A nanobody against a 4Fe-4S dicluster protein

The target was a 4Fe-4S dicluster domain-containing protein from Thermoprotei.

Target sequence: MGTAVKSASIEVSAESKVLVHDNSKCTACTTCMIACSMKHFGVADYEKSFIKIIFNPVVKAFEAAYCHHCDEPYCLNICPVDAIYKDKLSDGTVIVRISTLKCIGCGSCRLACPMSIPHEDPVMRVAVKCDLCDGDPECVKACPTQALRFVPRSEALNFLKKVYGW

Starting nanobody, numbered sequentially along the chain: QVQLVESGGGMVQPGGSLRLSCAASGFTSSNPGMSWVRRAPGKGPEWVSTINYLGDWKSYADSVKGRFTISRDNAKNTLYLQMNSLKPEDTALYYCARESSSYYRYYFDHWGQGTQVTVSS

Here is the predicted structure of the unmutated complex.
Amino acid sequence: MGTAVKSASIEVSAESKVLVHDNSKCTACTTCMIACSMKHFGVADYEKSFIKIIFNPVVKAFEAAYCHHCDEPYCLNICPVDAIYKDKLSDGTVIVRISTLKCIGCGSCRLACPMSIPHEDPVMRVAVKCDLCDGDPECVKACPTQALRFVPRSEALNFLKKVYGW
Amino acid sequence: QVQLVESGGGMVQPGGSLRLSCAASGFTSSNPGMSWVRRAPGKGPEWVSTINYLGDWKSYADSVKGRFTISRDNAKNTLYLQMNSLKPEDTALYYCARESSSYYRYYFDHWGQGTQVTVSS
Repeated sequence: MGTAVKSASIEVSAESKVLVHDNSKCTACTTCMIACSMKHFGVADYEKSFIKIIFNPVVKAFEAAYCHHCDEPYCLNICPVDAIYKDKLSDGTVIVRISTLKCIGCGSCRLACPMSIPHEDPVMRVAVKCDLCDGDPECVKACPTQALRFVPRSEALNFLKKVYGW
Repeated sequence: QVQLVESGGGMVQPGGSLRLSCAASGFTSSNPGMSWVRRAPGKGPEWVSTINYLGDWKSYADSVKGRFTISRDNAKNTLYLQMNSLKPEDTALYYCARESSSYYRYYFDHWGQGTQVTVSS
């Protein structure tokens, strides 16, 4: 009997914050990627950044790939050692975390994530991923055009309706 | 400015029980995962248990599963470790520790001073 079932049933409020990206404002400057790698690894290295700016040739726009801290996280469900769990920040924001102490480095979470967000840290040999900088995302603060925002889910839905016609 | 203060250690006979406490203060922006780590005489640190902020995810070292229970009271900012069926091998200095959010340094960024648990007949 595992303990992960209770984490998957956590109610997510409208005040929980999420990252959103407006590709119409993105200039592909990659400053968000540098801010992320500096925060988490102490070096300016695009390959270590948890957020990736990618060009989508179908829509001819730059998009951001980042962890959505999903309501039903595939990474949590596939982990063979129960190292991945849901939690809350002090403002009530729901977060999905990886315990690097319990992680065995198998890579299953990366393969299960549709965006392949978790990746192996080459020094610690464990999976690492975005942790929202504990509620103060450096990527958002670094974005000069405010293409990246960290906002309550209620505001995020209104933003997505305006920007993408949802 | 983060402070972690352990208490509740002592001497106990094999098969006995103790409850350790860790009073935590000075957290500024997050609700970190909290852990118990122990150091036996002449040995390096050994991870014992971890709990998330919500208290609904808990993990234990194989050596203590079924005997130890981690819990927390967020209203009191206090972490607990209920230790049952204690063995002489559990004799150690027990620390509570806050998990690090930095991947280029150690797993923990703050420690208490520890509380001694001694299990002997």

Every structure and effect reported here was computed, not measured.

The first round combined Y53L, Y103W and F108N, and this variant was predicted to bind far less tightly than the starting design. The binder's Y103, in CDR3, had shared a backbone hydrogen bond with target H40 and lain against H40, F41, F50, T100 and V128. Binder F108 had touched target L101, while the backbone of Y53, in CDR2, had bonded to target D87. The variant could not be placed reliably, and no single change could be blamed.

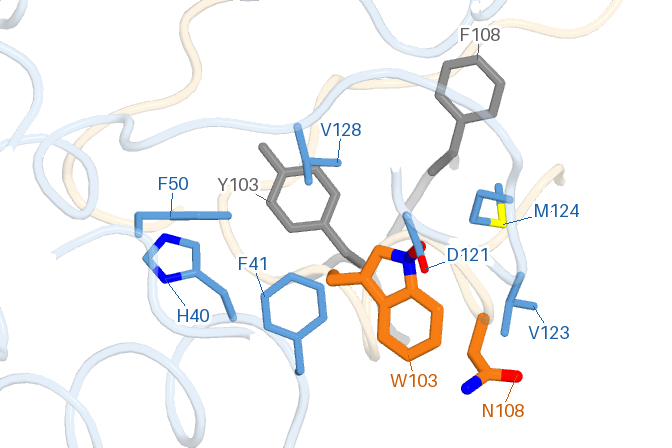
Y103W and F108N near target H40, F41, F50 and M124, with old side chains gray, new ones orange and target residues blue. Dashes in these pictures mark polar contacts in a single prediction; a bond that most other predictions lack is treated as absent in the text.

With Y104Q, the binder was expected to bind about as tightly as before. The CDR3 tyrosine had spanned target H40, F41 and G42, whereas glutamine rested only on F41. The ring's extra coverage apparently added little, and the change was not kept.

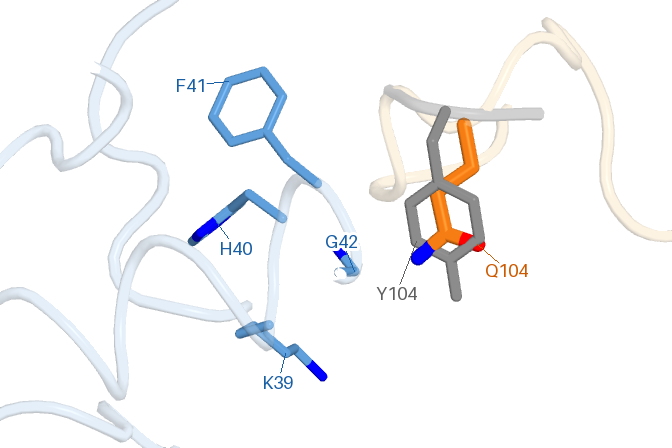
Y104Q beside target K39, H40, F41 and G42.

When S30H, N52Y and Y104Q were introduced together, predicted binding declined sharply, leaving no dependable structure. Binder S30, in CDR1, had touched target D134, and binder N52, in CDR2, had sat against the target strand from Y85 to D87. Since Y104Q alone had been neutral, suspicion fell on the two rings that replaced these small residues.

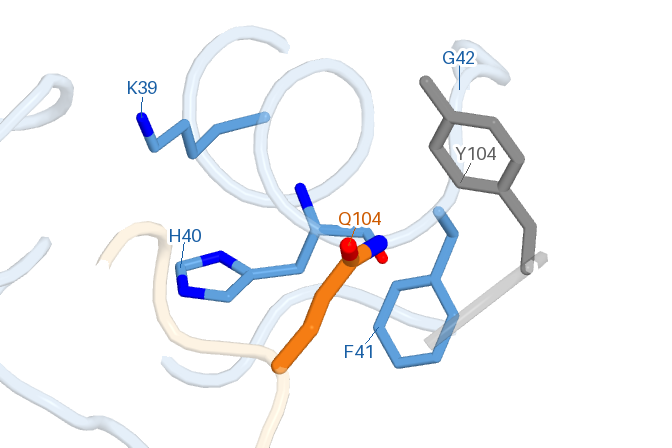
Y104Q laid onto the earlier pose, near target H40, F41 and G42.

With D56K, the modeled binder appeared to hold the target much less tightly. The CDR2 aspartate had only grazed target K6, S7, I10 and K86. Two of these are lysines, so reversing the charge plausibly turned attraction into repulsion, although no reliable complex was available to show it.

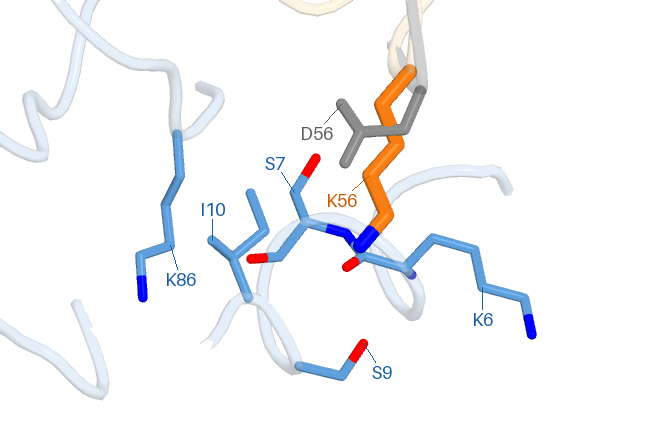
D56K laid onto the earlier pose, near target K6, I10 and K86.

L54I amounted to a neutral change in predicted binding. The CDR2 leucine had nestled against target I10, D87 and K88, with its backbone hydrogen-bonded to D87. Isoleucine, equally large and nonpolar, preserved all of this except the packing against D87. The starting sequence remained the best design so far.

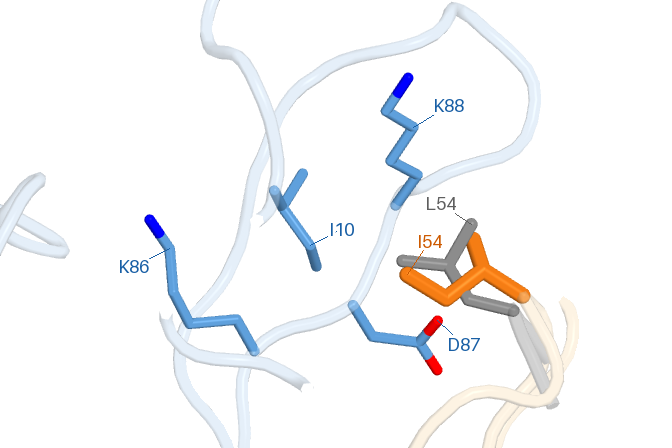
L54I among target I10, K86, D87 and K88.

The next round modeled S30G, L54V and S102E, which together appeared to enhance binding. Valine retained the leucine's contacts. Glycine only skimmed target S90 and D134, where serine had rested on D134, and the CDR3 glutamate brushed target K39 as well as H40, perhaps adding a favorable charge pairing. Elsewhere, binder N31 gained contact with target L89, framework W47 reached target L101, and the binder's S101 backbone bonded to target H40, while a few contacts lapsed, including the bond from binder S29 to target S90. The credit could not be divided, and all three changes were carried forward.

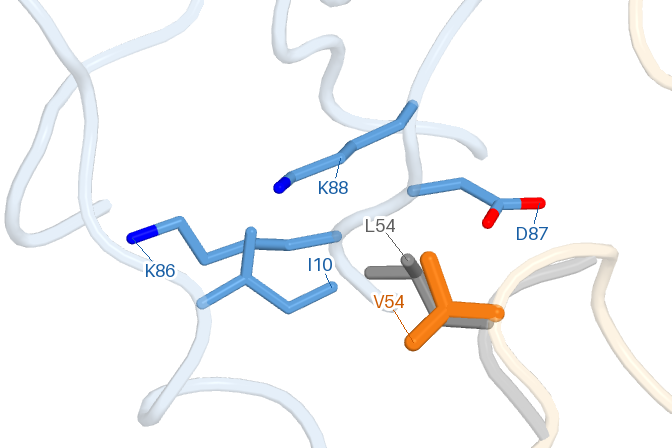
L54V beside target I10, K86, D87 and K88.

The E99N variant was predicted to bind far less tightly than the best design so far. The binder's CDR3 glutamate had hydrogen-bonded to target T100. Asparagine is shorter and uncharged, so it may have lacked the reach or the acceptor strength, but its placement was too uncertain to tell.

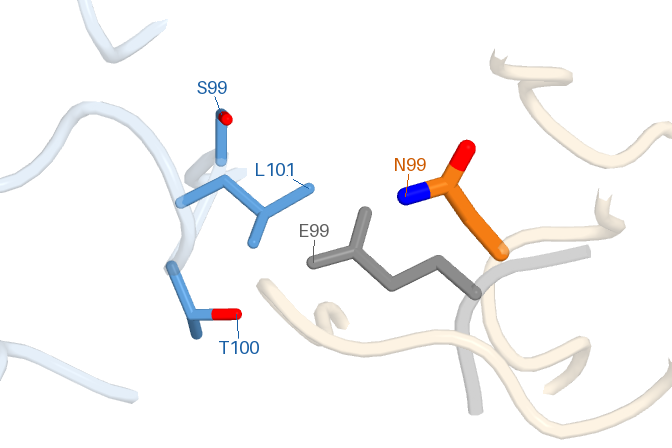
E99N laid onto the earlier pose, near target S99, T100 and L101.

With W57T, the binder was expected to bind much more weakly, and no trustworthy arrangement emerged. The CDR2 tryptophan had covered target Y85 and S99 and hydrogen-bonded to the backbone of D82. A small threonine probably could do neither job from the same position.

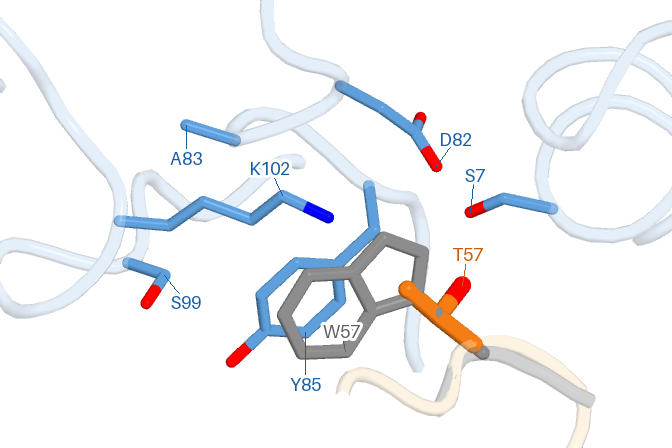
W57T laid onto the earlier pose, near target D82, Y85 and S99.

When Y53T, S59E and Y104W entered the best design so far, predicted binding fell steeply. Previously, the binder's Y53 backbone had bonded to target D87, its S59 had bonded to target K102, and its Y104 had covered target H40 through G42. Without a credible structure for the variant, the contacts could not explain the loss.

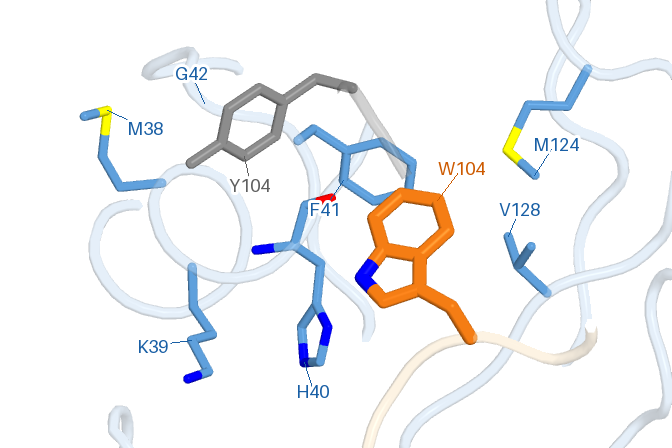
Y104W laid onto the earlier pose, near target H40, F41, G42 and M124.

With S59W, the computed complex appeared less tightly bound. The CDR2 serine had both touched and hydrogen-bonded to target K102. Tryptophan gave up that bond, although it reached target Y85 and bonded to the backbone of D82. Meanwhile binder N31 lost its hold on target K88, L89 and S90, suggesting that making room for the ring disturbed CDR1.

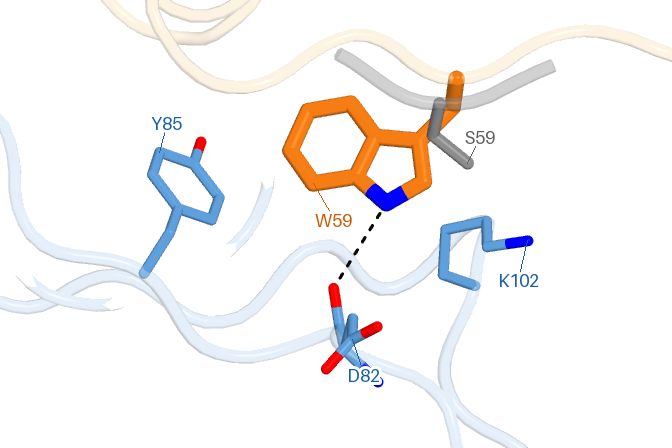
S59W beside target D82, Y85 and K102.

V54Q was a predicted setback. Glutamine kept the backbone bond to target D87 and the contact with K88, but lost valine's packing against I10 and D87. Binder Y107 also left target L101. Given that leucine, isoleucine and valine had all been accommodated, this position seemed to prefer an aliphatic side chain to a polar one.

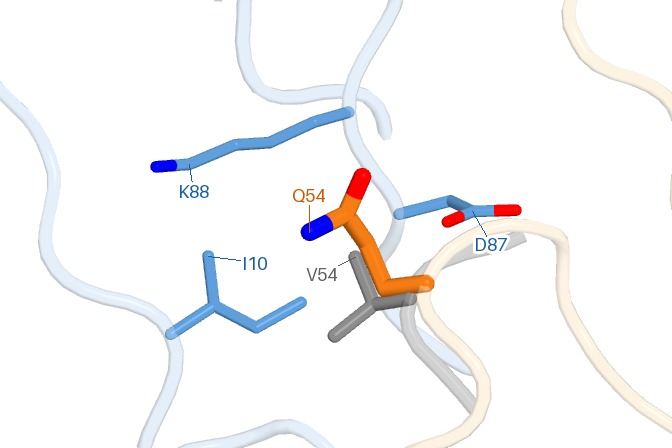
V54Q next to target I10, D87 and K88.

N52Y was then modeled alone and appeared to impair binding severely. Asparagine had fitted against target Y85 and D87 while hydrogen-bonding to the backbone of K86. The variant had no dependable structure, but tyrosine was probably too bulky for so close an approach to the strand. This change could by itself have accounted for the third round's loss.

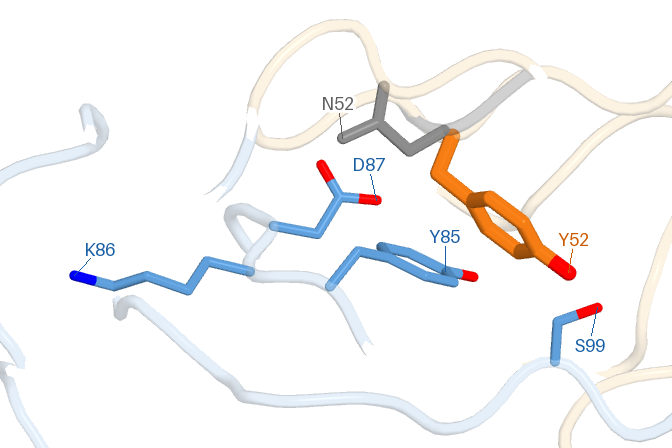
N52Y laid onto the earlier pose, near target Y85, K86 and D87.

The Y107P variant was predicted to bind more tightly than the best design so far. The CDR3 tyrosine had contacted target L101 and M124. Proline kept L101, while the neighboring binder residue Y106 took up target T100 and M124. Binder W47 lost target L101 and binder S101 lost its bond to target H40, so the gain may have come from proline steadying a useful loop shape. The change was retained.

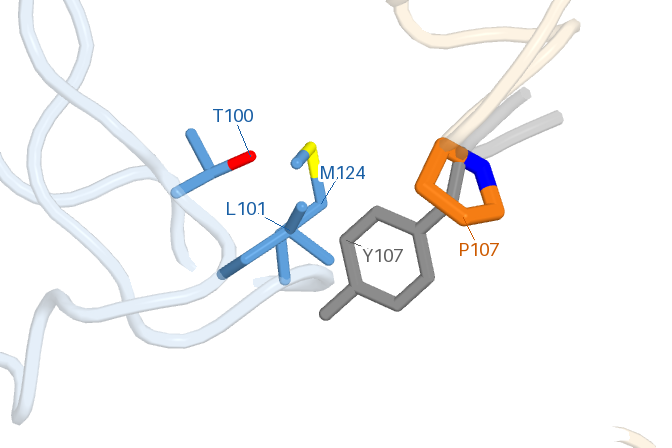
Y107P beside target T100, L101 and M124.

With G30K, the binder was expected to bind less tightly. Where glycine had hardly met the target, lysine formed a salt bridge with target D134, but it also came close to target K39. Repulsion between the lysines, or the loss of glycine's backbone freedom, may have outweighed the new ion pair.

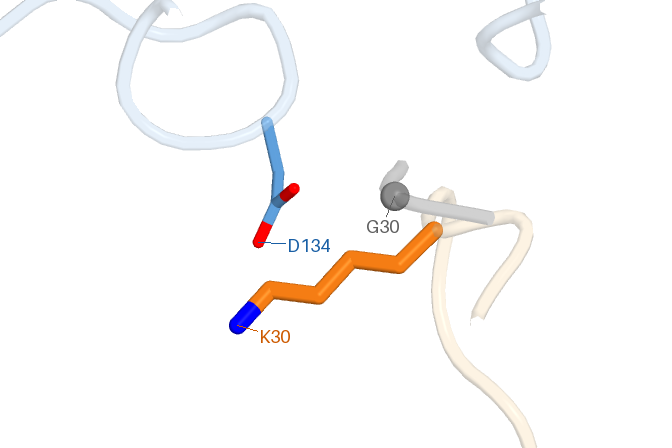
G30K next to target D134.

When S59Q was introduced, predicted binding held steady. Serine by now simply rested against target K102, and glutamine added hydrogen bonds to target D82 and K102. The cost of ordering and desolvating a longer polar side chain may have canceled their benefit, and serine stayed.

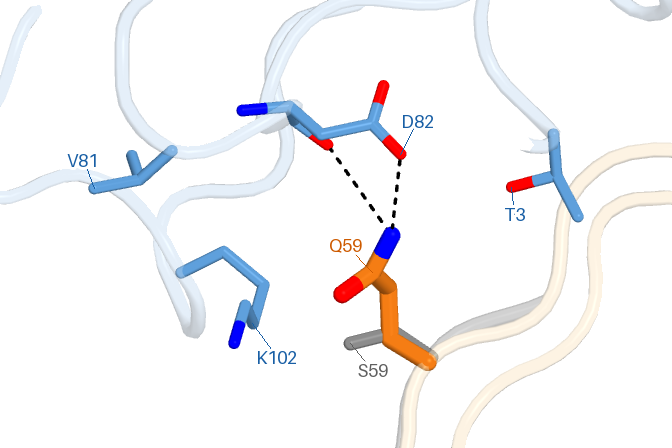
S59Q near target V81, D82 and K102.

With W57Y, the modeled binder appeared to bind less tightly. Tyrosine preserved the bond to the backbone of target D82 and the contact with Y85, but no longer reached target S99. The loss was milder than with threonine, consistent with a preference for a broad aromatic surface.

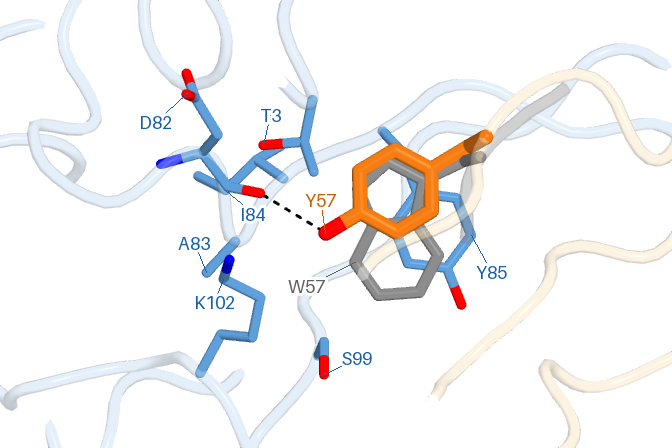
W57Y among target D82, Y85, S99 and K102.

D109A was a predicted improvement and was kept. The CDR3 aspartate had made no lasting contact, and alanine only brushed target L101. Binder N31, W47 and W57 gained contacts with target R97, K102 and A8, respectively, although W57 lost its bond to target D82 and binder V54 lost some packing. Removing a charge near a nonpolar patch may have helped, but the contacts offered no clear explanation.

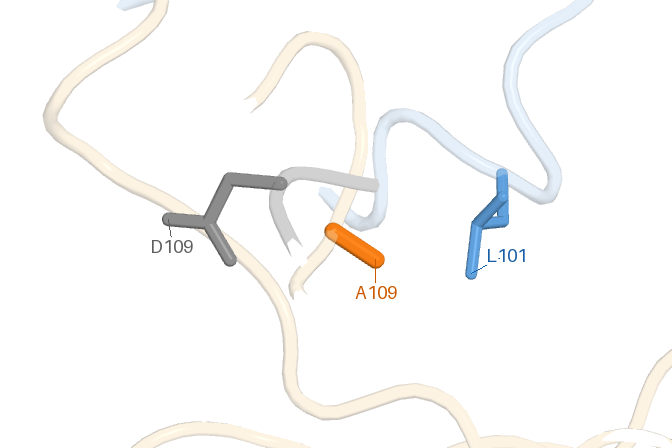
D109A near target L101, with the old binder laid onto the new pose.

The best design overall carried S30G, L54V, S102E, Y107P and D109A. It was predicted to bind far better than the start, through a confidently modeled interface.

Final sequence: QVQLVESGGGMVQPGGSLRLSCAASGFTSGNPGMSWVRRAPGKGPEWVSTINYVGDWKSYADSVKGRFTISRDNAKNTLYLQMNSLKPEDTALYYCARESSEYYRYPFAHWGQGTQVTVSS

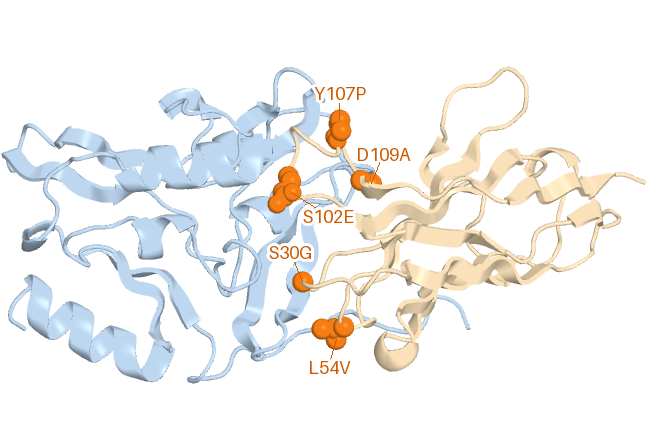
The whole final complex, with the target pale blue, the binder pale orange and side chains that differ from the start as orange spheres.

The predictions favored a binder that met the target strand from Y85 to K88 with a compact hydrogen-bonding asparagine at position 52, an aliphatic residue at 54, aspartate over lysine at 56 and tryptophan at 57. In CDR3 they favored glutamate at 99, near target S99 and T100, along with proline at 107 and alanine at 109. In the final model, binder V37, W47, F108 and W111 surrounded target L101, binder Y103 covered target H40, F41, M124 and V128, and binder E102 formed a salt bridge with target K39, although none of these was tested alone. Positions 59 and 104 tolerated glutamine. The predictions argued against lysine at 30 or 56, both near target lysines, against bulky rings at 52 or 59, against a polar residue at 54, and against shrinking 57 or 99. An added hydrogen bond or salt bridge did not by itself ensure tighter predicted binding.